Researcher: Which surface does the binder cover on this target, an Sm domain-containing protein from Agaricomycetes? The binder is a nanobody, and both chains are numbered sequentially, without an antibody numbering scheme.

Target: MDSTAHVAPEEAFEFLKSTLRLTYRITIQDGRIFLGNFACIDKQKNMILSNTYEYRANEPKGRYVGLIMIPWRWVVKAEVQSVI

Starting nanobody: QVKLQESGGGLVQPGGSLRLSCASSVPLSLWKRMGWYRQAPGKQRELVAGISSDGSPNYADSVKGRFTISRDDAKNTVFLQMNSLTTEDTAVYYCNAEIDVFDNIISYWGQGTQVTVSS

Structure prediction before any mutation:
């Protein structure tokens, strides 16, 4: 599924830094969804979300989990919404 | 801060045309692909048109031949030219851009622009 455009590691970190404080919806390998604010990422690609809610399959309400660390390797889908 | 700004929506008569714009605050070359989705009331969001970094477009069957997606790298903008509009095209249209970061796709969404096709 590779396109003709690839982002080098330094450029990838700069892009992620440009999305700091935005709200991410992160789906991880086990199907859980985390909706939280992007607080930081370290060199080992651990992503920290704040004000985060966790959603599980077959559960109608999310659970507030506060501050969570998500290793990037667990991520299967990430969505960000633009703010005005 | 990364931003996608849609414009060009509005009210148009059946058979009319509209041109949607999606301005990106980062160079278009960073996006693996960009595109347009739409969502009508009570329906799921659906792909309308996409364009990859090499300029190759793709379209939903329902709009093929009527809509044209294009990009202007100098203006950091992707366009959707919509011709021969019908009431079935009434929806909120969302700009979407995808970037491949550390072997995962980050999908970035605009806030949407309303297109209404009505007499």
């Amino acid at each position: 599924m590779d396109s003709t455009a690839h982002v080098a590691p330094e450029e990838a970190f700069e892009f992620l830094k440009s999305t700091l404080r935005l709200t991410y919806r992160i789906t991880i390998q086990d199907g859980r969804i985390f909706l939280g604010n992007f607080a930081c990422i370290d060199k080992q690609k651990n992503m920290i979300l704040s004000n985060t809610y966790e959603y599980r399959a077959n559960e109608p309400k999310g659970r507030y989990v506060g501050l969570i660390m998500i290793p990037w390797r667990w991520v299967v889908k990430a969505e960000v919404q633009s703010v005005i | 801060q990364v931003k996608l700004q849609e414009s060009g929506g509005g009210l148009v008569q059946p058979g009319g045309s509209l041109r949607l714009s999606c301005a990106s605050s980062v160079p278009l070359s960073l996006w693996k692909r960009m595109g347009w989705y739409r969502q009508a009331p009570g329906k799921q969001r659906e792909l309308v048109a996409g364009i990859s970094s090499d300029g190759s477009p793709n379209y939903a069957d329902s709009v093929k031949g009527r809509f044209t997606i294009s990009r202007d790298d100098a203006k950091n903008t992707v366009f959707l030219q919509m011709n021969s509009l019908t009431t079935e095209d009434t929806a909120v249209y969302y700009c979407n851009a995808e970037i491949d970061v550390f072997d995962n796709i980050i999908s970035y969404w605009g806030q949407g622009t309303q297109v209404t096709v009505s007499s």

Modeller: It covers a helix near the target's N-terminus and a strand near its C-terminus. All structures and binding effects here are computed, not measured. In the nanobody's CDR3 loop, Phe102 sits in a pocket formed by target Pro9, Ala12, Phe13, Leu16, Lys45 and Trp72. Binder Ser107 and Trp109 pair backbone to backbone with the strand at Ala78, Val80 and Ser82.

Researcher: With the starting nanobody as the working design, what does p.Val101Ile+p.Phe102Trp do?

Modeller: The mutant is predicted to be neutral. Ile101 adds contacts with target Val7, Ala12 and Phe15, while Trp102 stays in the pocket, trading Pro9 for Ile41. Both keep their backbone hydrogen bonds to Trp72. There seems to be room for larger hydrophobic groups, but no reward, and neither swap is kept.

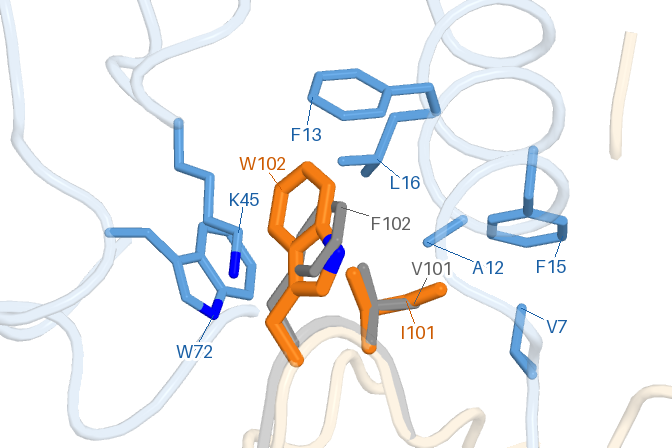
Swaps p.Val101Ile+p.Phe102Trp near target Ala12, Phe15 and Trp72, with old side chains gray, new ones orange and target residues blue. Dashes in these pictures mark polar contacts in a single prediction; the text follows the consensus of the predictions, so the two can differ.

Researcher: How about p.Leu30Phe+p.Ile106Leu+p.Tyr108Arg?

Modeller: The predicted effect is strongly negative, so the working design stands. Originally, CDR1's Leu30 lies against target Glu11, Ile106 against Phe15 and Trp72, and Tyr108 against Leu22, Val80 and Ser82. The mutant has no reliable placement on the target, so its contacts cannot be read. Arginine's charge may suit that largely hydrophobic patch poorly, but no swap is isolated.

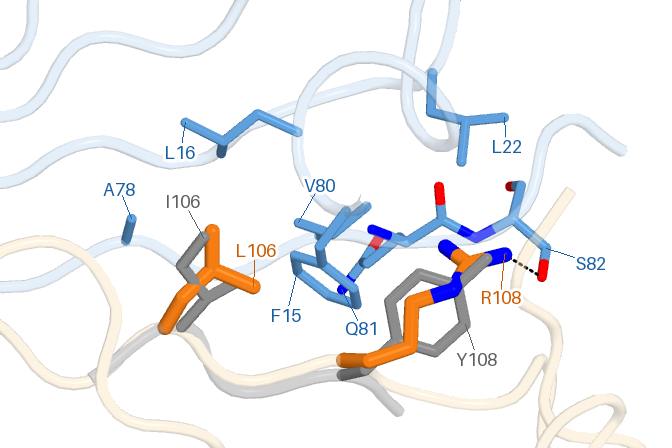
Swaps p.Ile106Leu+p.Tyr108Arg with target Phe15, Leu22 and Val80.

Researcher: What happens with p.Asp100Tyr+p.Asn104His?

Modeller: The modelled interaction gets weaker, and both swaps are dropped. Asp100 only grazes target His6 and Val7, whereas Tyr100 rests on Thr4. His104 keeps asparagine's contact with Trp72 and its hydrogen bond to the Val75 backbone, and adds one to the Trp72 backbone. It no longer packs against Val75, which might matter, but the contacts offer no clear explanation.

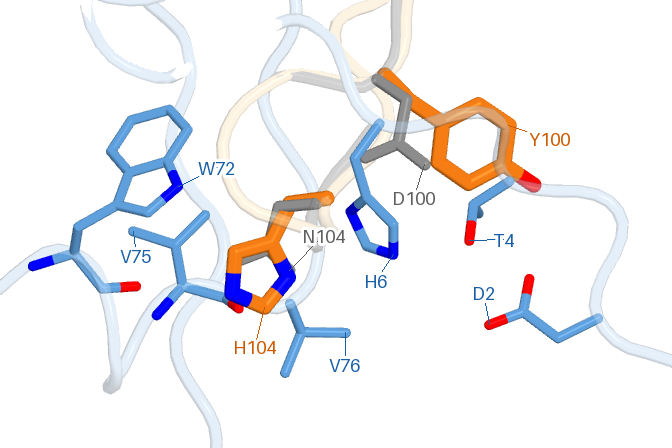
Swaps p.Asp100Tyr+p.Asn104His with target Thr4, Trp72 and Val75.

Researcher: And p.Ser107Arg on its own?

Modeller: The modelled interaction is essentially unchanged, so serine stays. Arg107 preserves the backbone pairing with target Ala78 and Val80 and forms a salt bridge with Glu79. It also comes close to the positively charged Lys77, so attraction and repulsion may cancel.

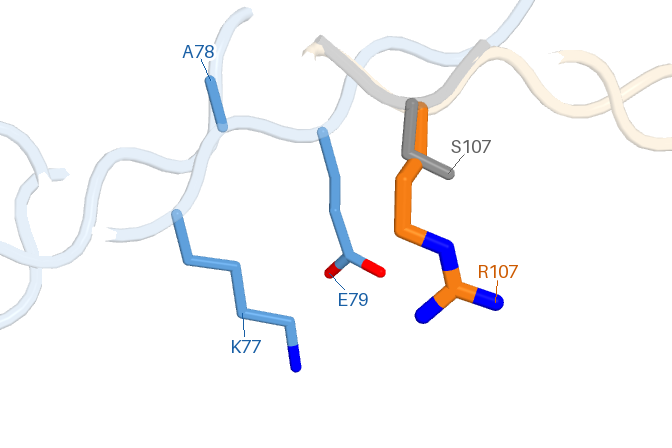
Swap p.Ser107Arg with target Lys77, Ala78 and Glu79.

Researcher: What comes of p.Ser53Asp+p.Phe102Leu+p.Asn104Phe?

Modeller: This mutant is expected to be a weaker binder and is set aside. In CDR2, Asp53 loses serine's faint contact with target Thr4 and Ala5. Leu102 remains in the pocket but lets go of Pro9 and Trp72, and the backbone hydrogen bonds from both 101 and 102 to Trp72 disappear. Phe104 reaches Met47 and Ala78 but cannot make asparagine's hydrogen bond to Val75. A looser hold around Trp72 is a plausible cause, whichever swap produces it.

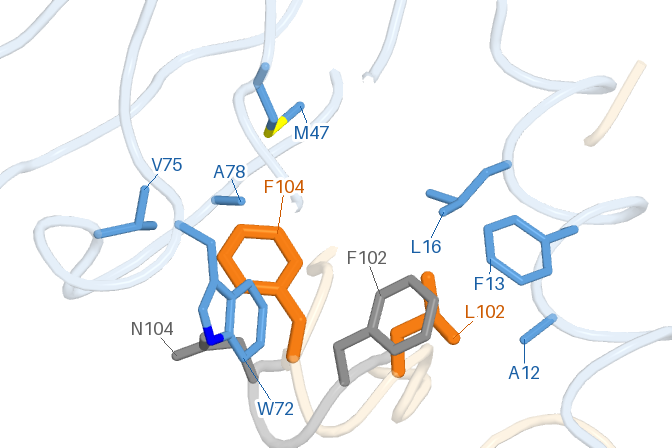
Swaps p.Phe102Leu+p.Asn104Phe with target Leu16, Met47, Trp72 and Val75.

Researcher: How does p.Ile99Lys+p.Asp100Trp+p.Ile106Leu fare?

Modeller: It is predicted to be neutral and is not adopted. Lys99 keeps isoleucine's contact with target Phe15 but loses Val7, which Trp100 merely brushes. Leu106 stays on Phe15 and exchanges Trp72 for Tyr24, Ala78 and Val80, while binder Phe102 loses its backbone hydrogen bond. Leucine is tolerated at 106 here, so it probably does not explain the earlier large loss by itself.

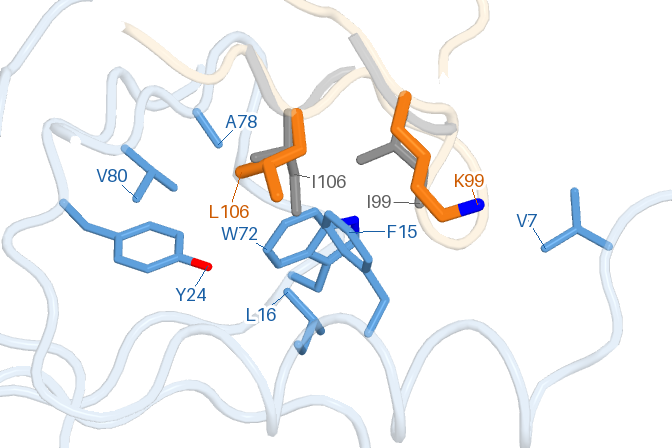
Swaps p.Ile99Lys+p.Ile106Leu with target Val7, Phe15, Tyr24 and Val80.

Researcher: What is the prediction for p.Phe102Asp?

Modeller: The swap is predicted to be deleterious, and phenylalanine stays. Asp102 forms a salt bridge with target Lys45 and still touches Trp72, but gives up Pro9, Ala12, Phe13, Leu16 and the backbone hydrogen bond. Binder Asn104 also loses its bond to Val75. An ion pair apparently cannot replace a ring filling this mostly hydrophobic pocket.

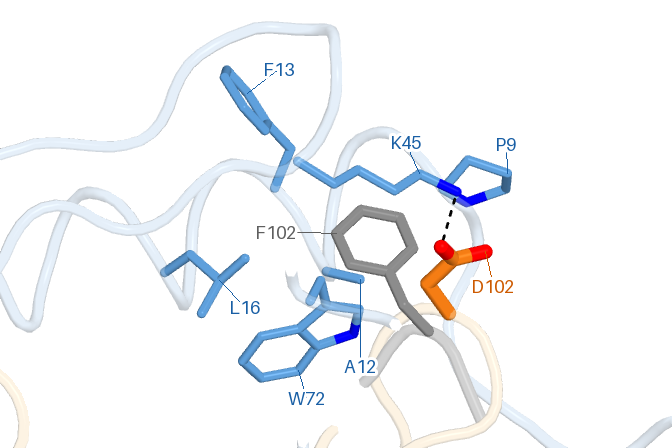
Swap p.Phe102Asp with target Phe13, Leu16, Lys45 and Trp72.

Researcher: And p.Ser53Arg+p.Asn104Val?

Modeller: The modelled interaction gets stronger, and this mutant becomes the working design. Arg53, like serine, hardly meets the target. Val104 gives up the hydrogen bond to target Val75 but packs against Trp72, Val75 and Lys77. Next door, binder Ile105 gains backbone pairing with Ala78, and Leu30 and Val101 settle on Phe15. Compact, β-branched valine favors an extended backbone and may help the pairing in a way histidine and phenylalanine do not, though a contribution from Arg53 cannot be excluded.

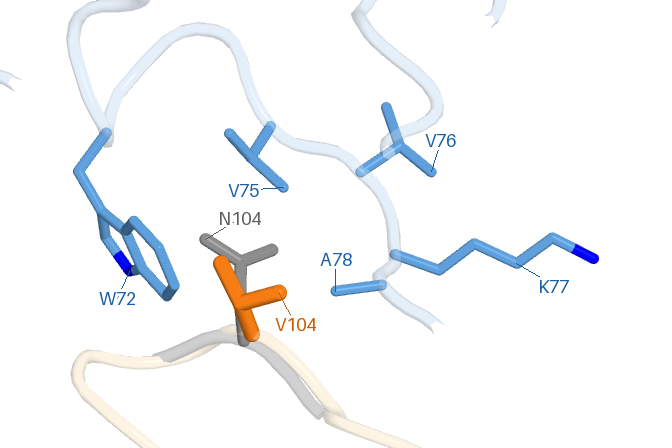
Swap p.Asn104Val with target Trp72, Val75, Lys77 and Ala78.

Researcher: From there, what does p.Leu30Ile+p.Arg53Leu+p.Tyr108His do?

Modeller: The predicted effect is negligible, leaving the working design as it is. Ile30 touches target Phe15 as leucine does, and Leu53 has no lasting contact. His108 keeps Val80 and exchanges Leu22 and Ser82 for Phe15. Neither Arg53 nor Tyr108 looks indispensable.

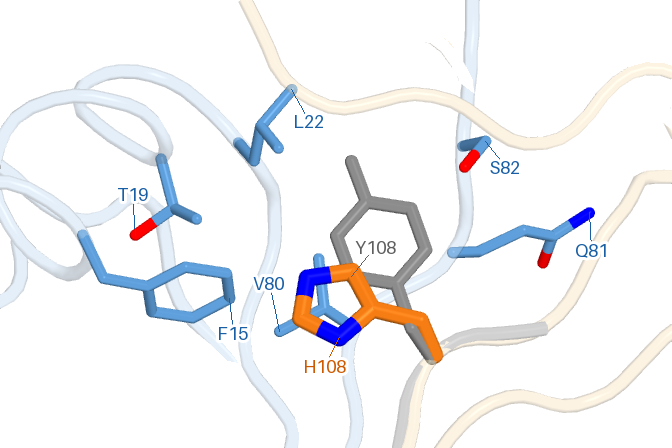
Swap p.Tyr108His with target Phe15, Leu22, Val80 and Ser82.

Researcher: What about p.Tyr108Phe?

Modeller: The predicted effect is positive, and Phe108 joins the working design. Without the hydroxyl, the ring leaves target Leu22 and Ser82 for Phe15 and Thr19 while keeping Val80. Binder Trp109 gains another backbone hydrogen bond to Ser82. A nonpolar residue may sit more comfortably between helix and strand than tyrosine, histidine or arginine.

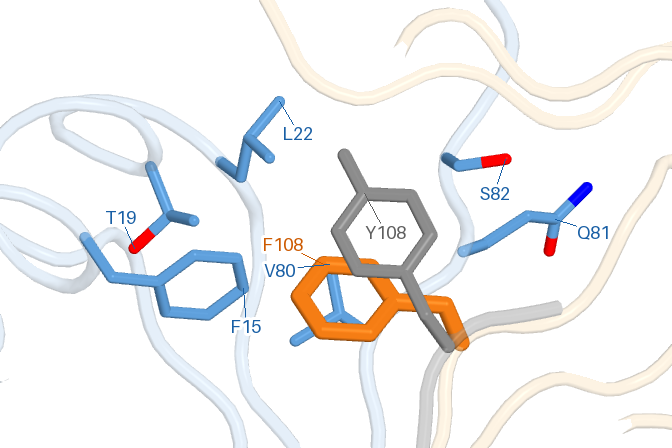
Swap p.Tyr108Phe with target Phe15, Thr19, Leu22 and Val80.

Researcher: How does p.Phe102Trp do by itself?

Modeller: It is expected to be neither a stronger nor a weaker binder, so Phe102 remains. The indole again trades target Pro9 for Ile41, keeping the other pocket contacts and the backbone bond to Trp72. Either ring seems to fill the space adequately.

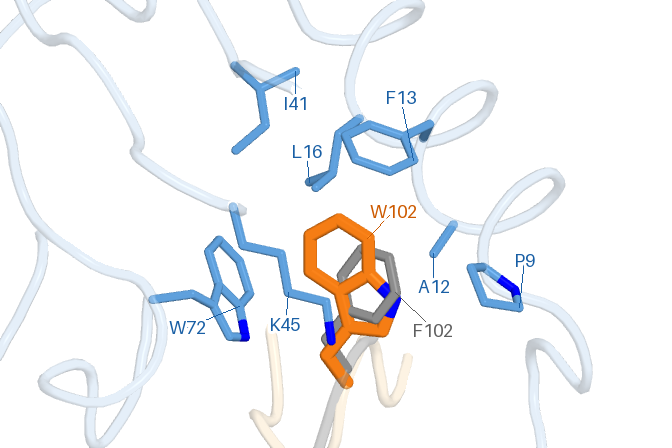
Swap p.Phe102Trp with target Pro9, Phe13, Ile41 and Trp72.

Researcher: And p.Pro57Ile?

Modeller: That is predicted to be neutral and is left out. Neither residue at this CDR2 position makes a sustained contact with the target, so the added hydrophobic surface has nothing to cover. Binder Arg53 gains a contact with target Ala5, to no evident benefit.

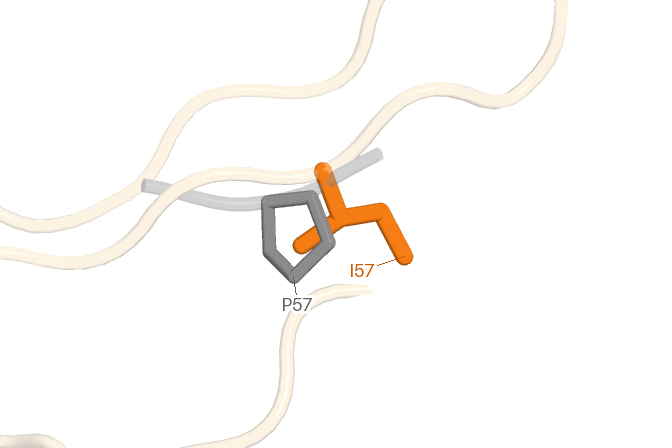
Swap p.Pro57Ile, with no target residue near enough to draw.

Researcher: What does p.Leu30Arg+p.Phe102Trp give?

Modeller: The modelled interaction stays about the same, and neither swap is retained. Leu30 has no consistent target contact in the current working design, and Arg30 only skims Glu11 and Phe15. Trp102 occupies the pocket as before, although it reaches neither Pro9 nor Ile41.

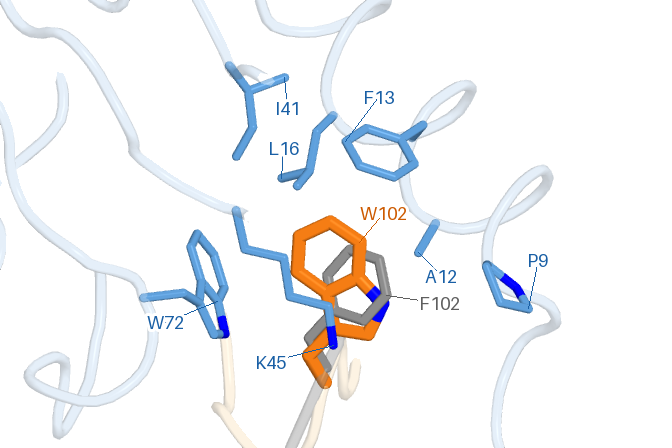
Swap p.Phe102Trp with target Ala12, Leu16, Lys45 and Trp72.

Researcher: How about p.Leu30Arg+p.Glu98Asp+p.Phe108Pro?

Modeller: The combination is predicted to be beneficial and becomes the working design. Arg30 again only skims the target, and neither residue at 98 holds a contact. Pro108 keeps target Val80 but releases Phe15 and Thr19. Meanwhile, the nanobody's N-terminus rearranges: Gln1 moves from Leu22 to Val83, and Val2 forms backbone hydrogen bonds with Ser18 and Val83. Proline, still nonpolar but smaller, may make room for this, although no mutant isolates it.

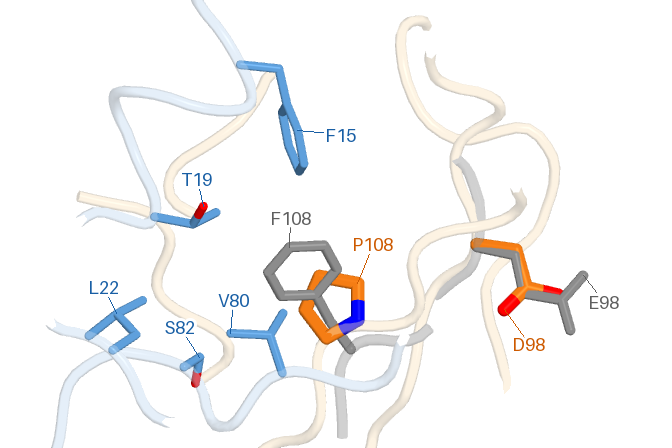
Swaps p.Glu98Asp+p.Phe108Pro with target Phe15, Thr19 and Val80.

Researcher: What happens with p.Phe102Tyr+p.Ile106Val+p.Ser107Asn?

Modeller: The modelled interaction gets much weaker, and the mutant is discarded. Tyr102 leaves the pocket to lie against target Glu11, Ala12 and Phe15, hydrogen bonding to Glu11. Val106 loses Trp72 and only grazes Phe15 and Val80. Asn107 loses the strand pairing, and the binder's N-terminus releases Val83. The pocket may disfavor a hydroxyl, but any of the swaps could contribute to this shift in pose.

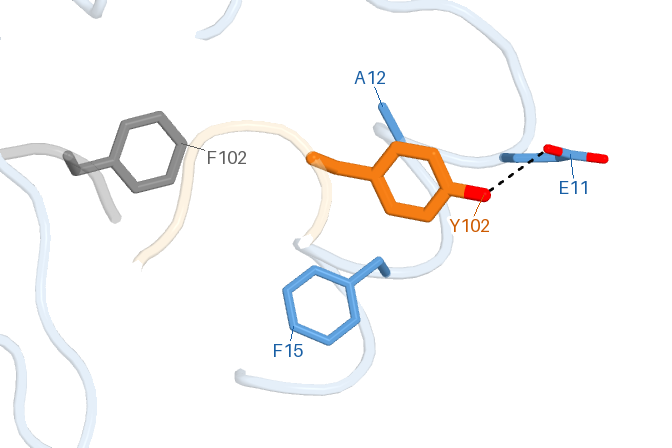
Swap p.Phe102Tyr with target Glu11, Ala12 and Phe15, the old binder overlaid on the new pose.

Researcher: And p.Phe102Gln+p.Ser107Asn?

Modeller: This is expected to be a much weaker binder, so the working design holds. Gln102 hydrogen bonds to target Lys45 and retains Ala12 and Trp72, but loses Pro9, Phe13 and Leu16. Asn107 keeps the strand pairing this time and touches Glu79, although binder Trp109 loses a backbone bond to Gln81. As with aspartate, a poorly filled pocket is the likely problem, but asparagine may share the blame.

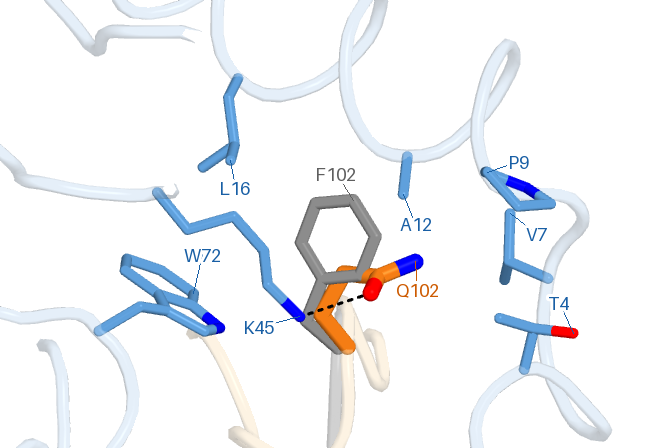
Swap p.Phe102Gln with target Pro9, Leu16, Lys45 and Trp72.

Researcher: What about p.Ser107Thr?

Modeller: The predicted effect is neutral, and serine stays. Thr107 maintains the backbone bonds to target Ala78 and Val80 and adds a contact with Glu79. As with arginine, the main chain appears to do the work.

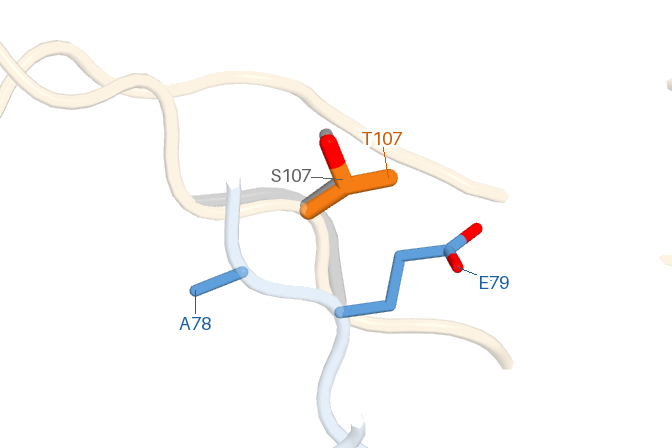
Swap p.Ser107Thr with target Ala78 and Glu79.

Researcher: Which design comes out best overall?

Modeller: The working design, which differs from the start by p.Leu30Arg+p.Ser53Arg+p.Glu98Asp+p.Asn104Val+p.Tyr108Pro. It is expected to be a much stronger binder than the starting nanobody, and its interface is predicted with confidence.

Its sequence is: QVKLQESGGGLVQPGGSLRLSCASSVPLSRWKRMGWYRQAPGKQRELVAGISRDGSPNYADSVKGRFTISRDDAKNTVFLQMNSLTTEDTAVYYCNADIDVFDVIISPWGQGTQVTVSS

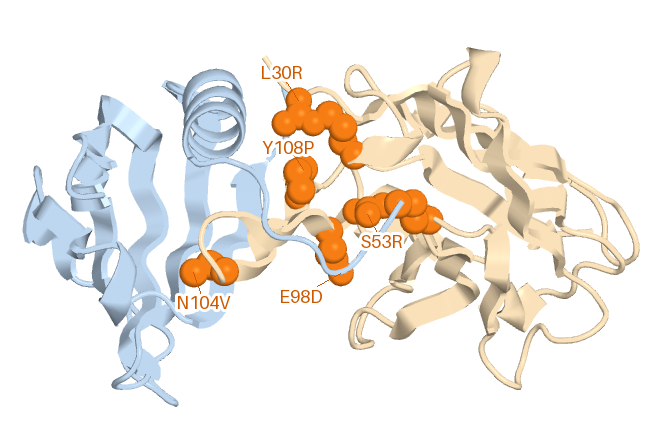
The whole final complex, with the target pale blue, the binder pale orange and side chains that differ from the start as orange spheres.

Researcher: So what does this target want from a binder?

Modeller: The predictions favor a hydrophobic aromatic ring, phenylalanine or tryptophan, at binder position 102, in the pocket bounded by target Phe13, Leu16 and Trp72. Around it, aliphatic residues at 101 and 106 cover Phe15, and compact valine at 104 lies against Trp72 and Val75.

They also favor backbone pairing with the target strand from Ala78 to Ser82, through binder positions 105, 107 and 109, with the nanobody's N-terminus fastened at Ser18 and Val83. Position 107 accepts serine, threonine or arginine, while 108 does best with nonpolar proline or phenylalanine against Val80. Positions 30, 53, 57 and 98 offer little direct contact.

The clearest thing to avoid is trading the pocket's hydrophobic filling for a polar bond to Lys45. Leucine or tyrosine at 102, rings at 104, asparagine at 107 and arginine at 108 also warrant caution, though they appear only in combined swaps with weaker predicted binding.